Mutating a nanobody against a DRBM domain-containing protein

The target is a DRBM domain-containing protein from Sordariomycetidae: MAYQTWQDKLEDACREVNIAAPIFQIVSDRRGGRTAWSSTVTVYGQAHSARFWYDGKNLHNAKEDAAEVALQWLGQPTGSSASAGSGSSPASSPSTAGAATAAGGRGGW

The starting nanobody, numbered sequentially: QVQLVESGGALVQPGGSLRLSCAASGFTISNAPARWYRQAPGKEREWVAGMVPIIDSISYEDSVKGRFTISRDDARNTVYLQMNSLKPEDTAVYYCNVGLLKGYWGQGTQVTVSS

In silico complex, binder last:
């Protein structure tokens, strides 16, 4: 059946195409007495950064964000056949990771 | 309404050639992995060929290597399997699978190689 988390999906996808399991790293940045968290995941020697920064209680979401980016990179098909261009803009979904951060210019989604 | 439709299966003589097509609608194949499987009567489905474009991986089952070629045409949103030098043991229903995890499957197209 369908898997629940992006991390689980990415692990299964890597197994399916016979490449090494993904390796996650957590990164942090402290500014003004606050700590923000993000993640990278390495797949097939390529590092993929989460799109957003999260506060500490949403750290799981940093790894989920990175996993989603990597899975899309690996070739998960889109849900529409509207050519190679995207059918809809992600800009209509502003960050819900809190007011603290958006990913620092990494990721061009 | 997502759909993969295979076509091109036929009855051919040994040594003949066929090209199978796997046309996608309702989603864009983009750089998604694509695979062909086949299932002969009374046998388990077996992997035949696959491609993972983003990591530049193309691979074939040993018995078809050098005879079969997987390819794709992004403008036509279609995956192909070129089958040359066909043998009776290539007789099977051929299935296309596109995507990761479960992906999308077609219903299959029958290839029969017989004198």
């Amino acid at each position: 059946m369908a898997y629940q988390t992006w991390q689980d999906k990415l692990e299964d996808a890597c197994r399916e195409v016979n490449i090494a399991a993904p390796i996650f790293q957590i990164v942090s940045d402290r500014r003004g007495g606050r700590t923000a968290w993000s993640s990278t995941v390495t797949v097939y020697g390529q590092a993929h950064s989460a799109r957003f920064w999260y506060d500490g209680k949403n750290l799981h979401n940093a790894k989920e964000d990175a996993a989603e980016v990597a899975l899309q990179w690996l070739g998960q098909p889109t849900g529409s056949s509207a050519s190679a261009g995207s059918g809809s803009s992600p800009a209509s979904s502003p960050s819900t990771a809190g007011a603290a951060t958006a990913a620092g210019g990494r990721g061009g989604w | 309404q997502v759909q993969l439709v295979e076509s091109g299966g036929a009855l051919v003589q040994p040594g003949g050639s066929l090209r199978l097509s796997c046309a996608a609608s309702g989603f864009t194949i983009s750089n998604a992995p694509a695979r062909w499987y086949r299932q002969a009567p009374g046998k388990e489905r077996e992997w035949v060929a696959g491609m993972v474009p983003i990591i530049d991986s193309i691979s074939y089952e040993d018995s078809v290597k050098g005879r079969f070629t997987i390819s794709r045409d992004d403008a036509r949103n279609t995956v192909y399997l070129q089958m040359n030098s066909l043998k009776p043991e290539d007789t099977a229903v051929y299935y296309c699978n596109v995507g990761l995890l479960k992906g999308y499957w077609g219903q299959g197209t029958q290839v029969t190689v017989s004198s």

Every structure and binding outcome here was computed rather than measured.

Mutant 1. Introduced into the binder's CDR3, L101N was predicted to be neutral for binding. Leucine had rested against the target's helical K9, D12 and A13. Asparagine kept only K9 of these but hydrogen-bonded to its backbone, perhaps making up for the lost packing. The residue's own backbone bond to target E16 survived, and the starting design remained the parent.

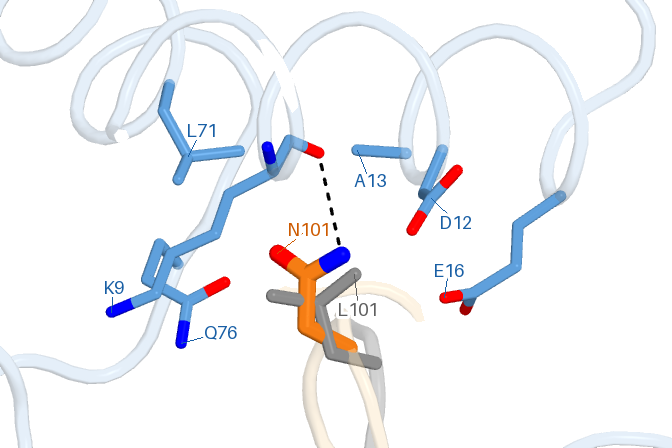
L101N beside target K9, D12, A13 and E16, with the old binder laid onto the new pose, the old side chain gray, the new one orange and target residues blue. Throughout, dashed lines are the polar contacts of just the one model drawn; a bond that most other predictions lack is treated as absent in the text.

Mutant 2. In the K102N variant, modelled recognition of the target was intact. Neither residue at this CDR3 position held a lasting contact, which probably made the charge dispensable. The binder shifted and its L101 reached target L71, but the mutation was not kept.

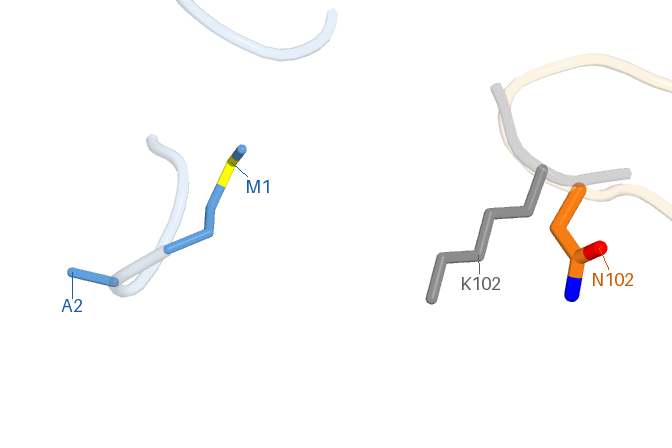
K102N with target M1 and A2.

Mutant 3. P33V/I54V was expected to raise affinity, and it became the parent. In CDR1, V33 still lay against target G75 and added a backbone-to-backbone hydrogen bond with it, plausibly because valine has the amide hydrogen that proline lacks. In CDR2, the smaller V54 preserved the packing on target W73 and L74. The pose moved, and the binder's L100 gained a backbone bond to target Q76. Neither mutation was tested alone.

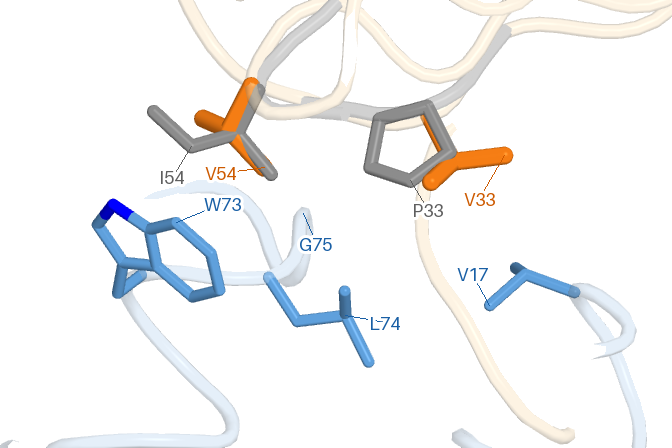
P33V/I54V near target V17, W73, L74 and G75, with the old binder laid onto the new pose.

Mutant 4. F27Y/L100A rendered the binder less potent in the prediction and was dropped. Y27 in CDR1 met target P77 just as phenylalanine had. In CDR3, A100 kept target A13 but stopped packing on L74 and G75, despite a new backbone bond to G75. As the binder moved, its R35 and L101 lost their bonds to target E16, while its K102 formed a salt bridge there. Losing leucine's nonpolar bulk is a plausible cause, though Y27 may have contributed.

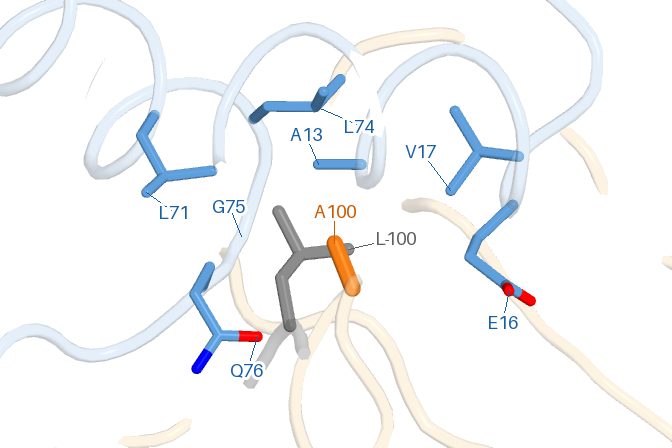
L100A among target A13, E16, L71, L74, G75 and Q76.

Mutant 5. For this binder, G26H/Y104G severely hindered predicted binding and was discarded. G26 in CDR1 had no regular partner, while Y104 in CDR3 had leaned on target P77. The mutant could not be placed reliably, so its contacts offer no explanation. Replacing one glycine and introducing another may have disturbed the loops.

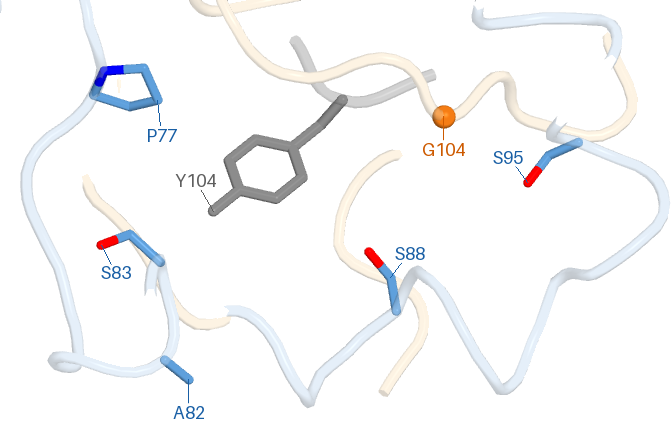
Y104G near target P77, with the mutant laid onto the parent's pose.

Mutant 6. Following T28S/V33L, both in CDR1, the modelled complex was much less stable, so the parent stood. T28 had only grazed target P77 and T78, whereas S28 formed a backbone bond with T78. L33 retained the backbone bond to target G75 but no longer packed against it. Such modest contact changes hardly account for so large a drop.

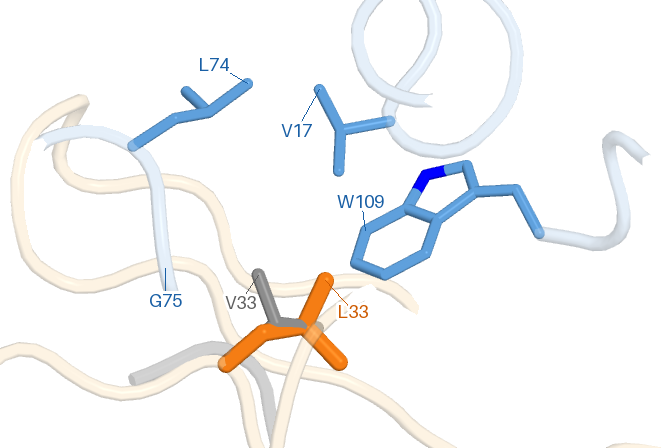
V33L with target V17, L74, G75 and W109.

Mutant 7. S57D in CDR2 was a neutral change for predicted binding and was not carried forward. Serine had merely brushed target W109, and aspartate found no steady partner. The position seemed peripheral enough to tolerate a negative charge.

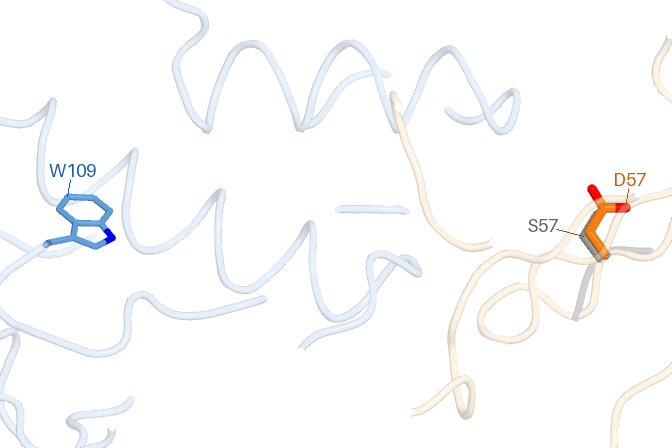
S57D with target W109.

Mutant 8. With V33L alone, computed recognition of the target was poorer, and the parent stayed. Leucine again kept the backbone bond to target G75 and lost the packing, suggesting that the shorter, beta-branched valine fit better against this loop. The milder drop than in mutant 6 implied that T28S had added to the damage there.

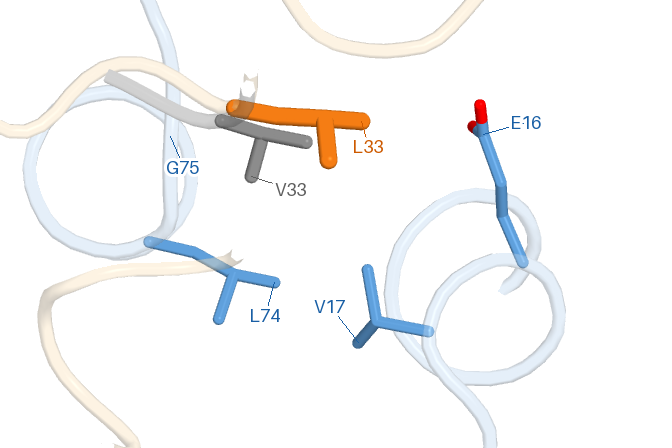
V33L with target E16, V17, L74 and G75.

Mutant 9. F27I/L101N was expected to raise affinity and became the new parent. I27 took over the contact with target P77. N101 again traded packing on target D12 and A13 for a hydrogen bond to the K9 backbone, and in the shifted pose the binder's L100 reached target L71. L101N had been neutral in the starting design, which hints at F27I or the combination, but neither was isolated on this parent.

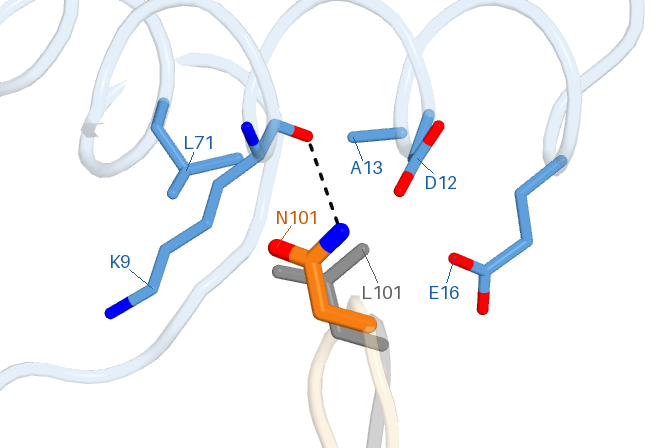
L101N with target K9, D12, A13, E16 and L71.

Mutant 10. I55L in CDR2 left the binder neither more nor less potent in the prediction and was set aside. Isoleucine had touched only target Y44. Leucine added V17 and L74, and the binder's I27 picked up target G79. This hydrophobic patch apparently accepted either isomer, and the extra contacts brought no clear benefit.

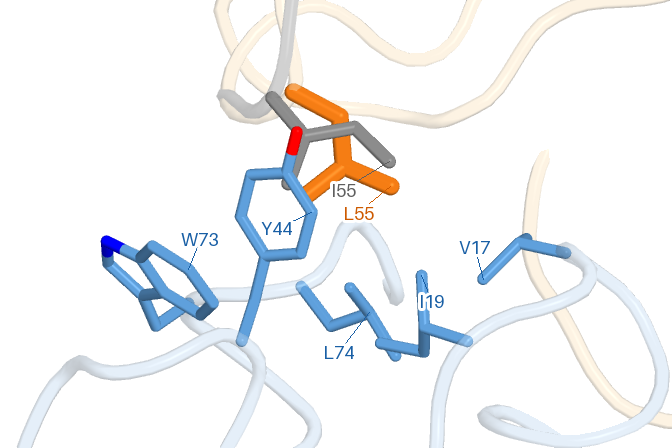
I55L among target V17, I19, Y44, W73 and L74.

Mutant 11. N31F/N101D strongly hindered modelled binding and was dropped. In CDR1, F31 skimmed target L74 and G75 as lightly as asparagine had. D101 formed a salt bridge with target K9 but lost the hydrogen bonds to the K9 backbone and E16. Aspartate cannot donate a hydrogen bond as asparagine does, and acidic D12 and E16 on the target may have repelled it, although F31 could share the blame.

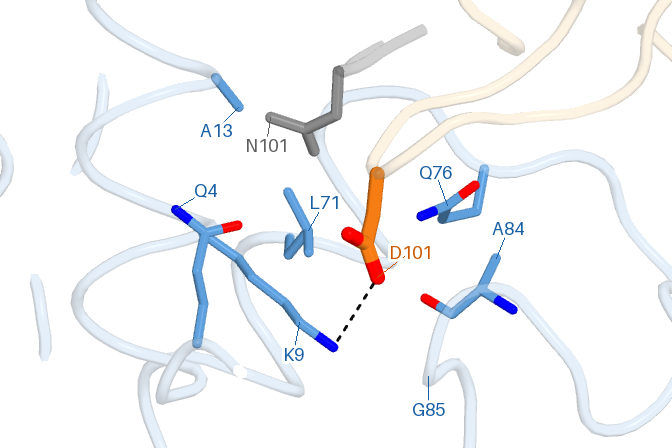
N101D with target Q4, K9, A13, L71 and Q76.

Mutant 12. Following I27L/G99F, the predicted complex was far less stable, and the parent was retained. I27 had packed on target P77, while G99 in CDR3 had sat just within reach of target E16, G75, Q76 and P77. No trustworthy pose emerged. A phenyl ring may not fit where glycine lay so close to the target, but the two mutations were not separated.

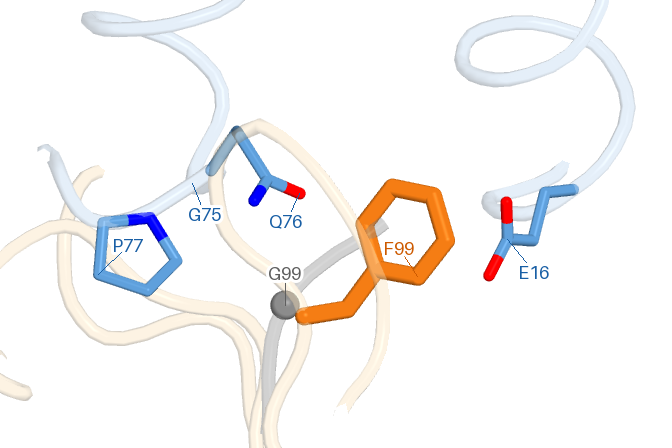
G99F near target E16, G75, Q76 and P77, with the mutant laid onto the parent's pose.

Mutant 13. On its own, I27A improved predicted binding and gave the next parent. Alanine left target P77 for S80, and as the binder resettled, its I29 took up the P77 contact. The smaller side chain may have let CDR1 lie more comfortably along this target loop.

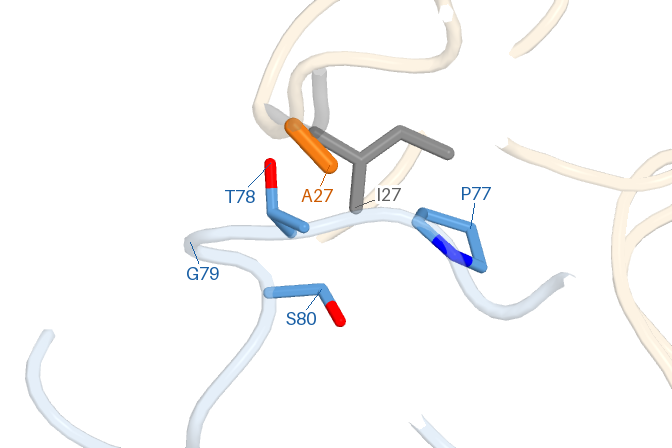
I27A beside target P77, T78, G79 and S80, with the old binder laid onto the new pose.

Mutant 14. In the R35S/N101Y variant, modelled recognition was much poorer, so neither mutation was kept. R35 in CDR1 had formed a salt bridge with target E16 and packed on W109, and serine did neither. Y101 still touched target K9 but bonded to Q4 instead of K9 and E16. The pose shifted, also parting binder I29 from target P77 and binder L100 from E16. Losing so many links to E16 probably mattered, though each mutation's share is unknown.

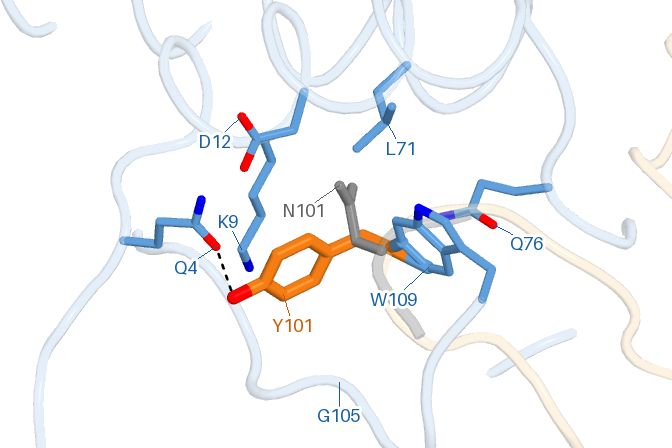
N101Y with target Q4, K9, D12, L71 and Q76.

Mutant 15. M51R/Y104Q was expected to leave affinity intact and did not replace the parent. In CDR2, R51 made only the same glancing contact with target W109 as methionine. Q104 gave up tyrosine's packing on target P77, and the binder moved. That ring thus looked dispensable here, so its loss may not have been what undid mutant 5.

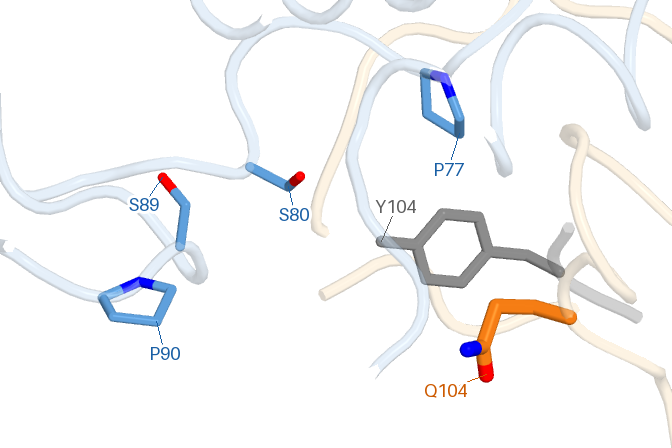
Y104Q with target P77, S80, S89 and P90.

Mutant 16. L100T/N101Y rendered the binder far less potent in the prediction and was discarded. T100 gained hydrogen bonds to target L71 and Q76 but lost leucine's packing on A13 and E16. In the altered pose, Y101 abandoned target K9 and E16 for W6, L71, Q72 and Q76. The new contacts apparently could not replace CDR3's hold on the K9–E16 helix, though either mutation may have been responsible.

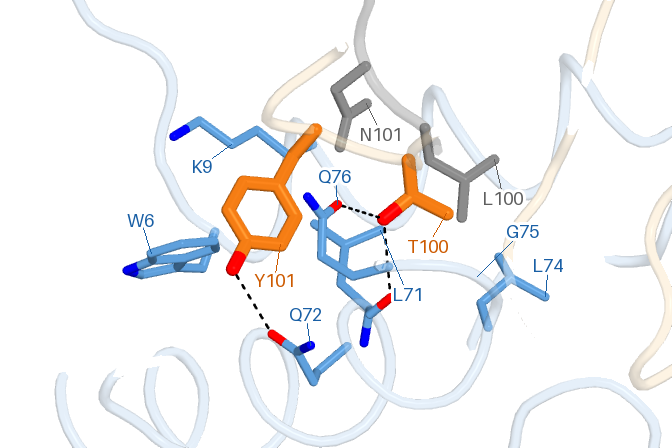
L100T/N101Y with target W6, K9, L71, Q72, L74, G75 and Q76.

The best design overall was mutant 13, carrying F27A/P33V/I54V/L101N relative to the start. It had a confidently modelled interface and was predicted to bind far better than the starting nanobody.

Its sequence: QVQLVESGGALVQPGGSLRLSCAASGATISNAVARWYRQAPGKEREWVAGMVPVIDSISYEDSVKGRFTISRDDARNTVYLQMNSLKPEDTAVYYCNVGLNKGYWGQGTQVTVSS

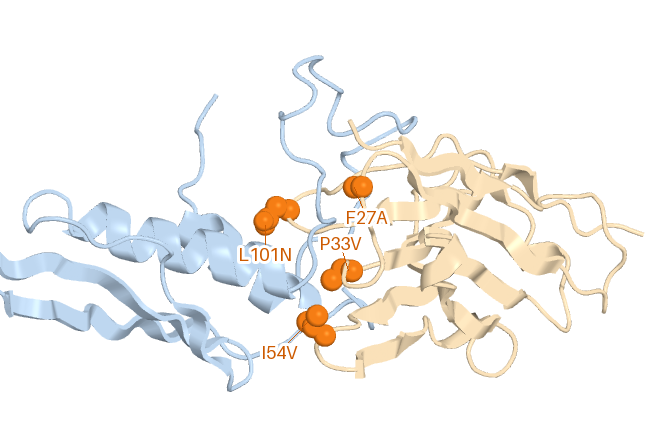
The whole final complex, with the target pale blue, the binder pale orange and side chains that differ from the start as orange spheres.

Against this target, the predictions favored a binder that held both the K9–E16 helix and the stretch from L71 to S80. On the helix side, that meant the binder's R35 pairing with target E16 and a neutral residue at 101, either leucine or asparagine, keeping its backbone bond to E16. The binder's hydrophobic L100 bridged the two regions. Along the target loop, the predictions favored a small alanine at binder position 27 and valine at 33, with CDR1 backbone bonds to target G75 and T78. Aliphatic residues at binder positions 52, 54 and 55 covered target V17, W73, L74 and Y44.

Binder positions 51, 57, 102 and 104 tolerated the polar replacements tried. The clearest thing to avoid was leucine at 33. Smaller residues at 100, aspartate or tyrosine at 101, serine at 28 or 35, and bulky residues at 26, 31 or 99 also accompanied predicted losses, but only in double mutants, so those warnings are less certain.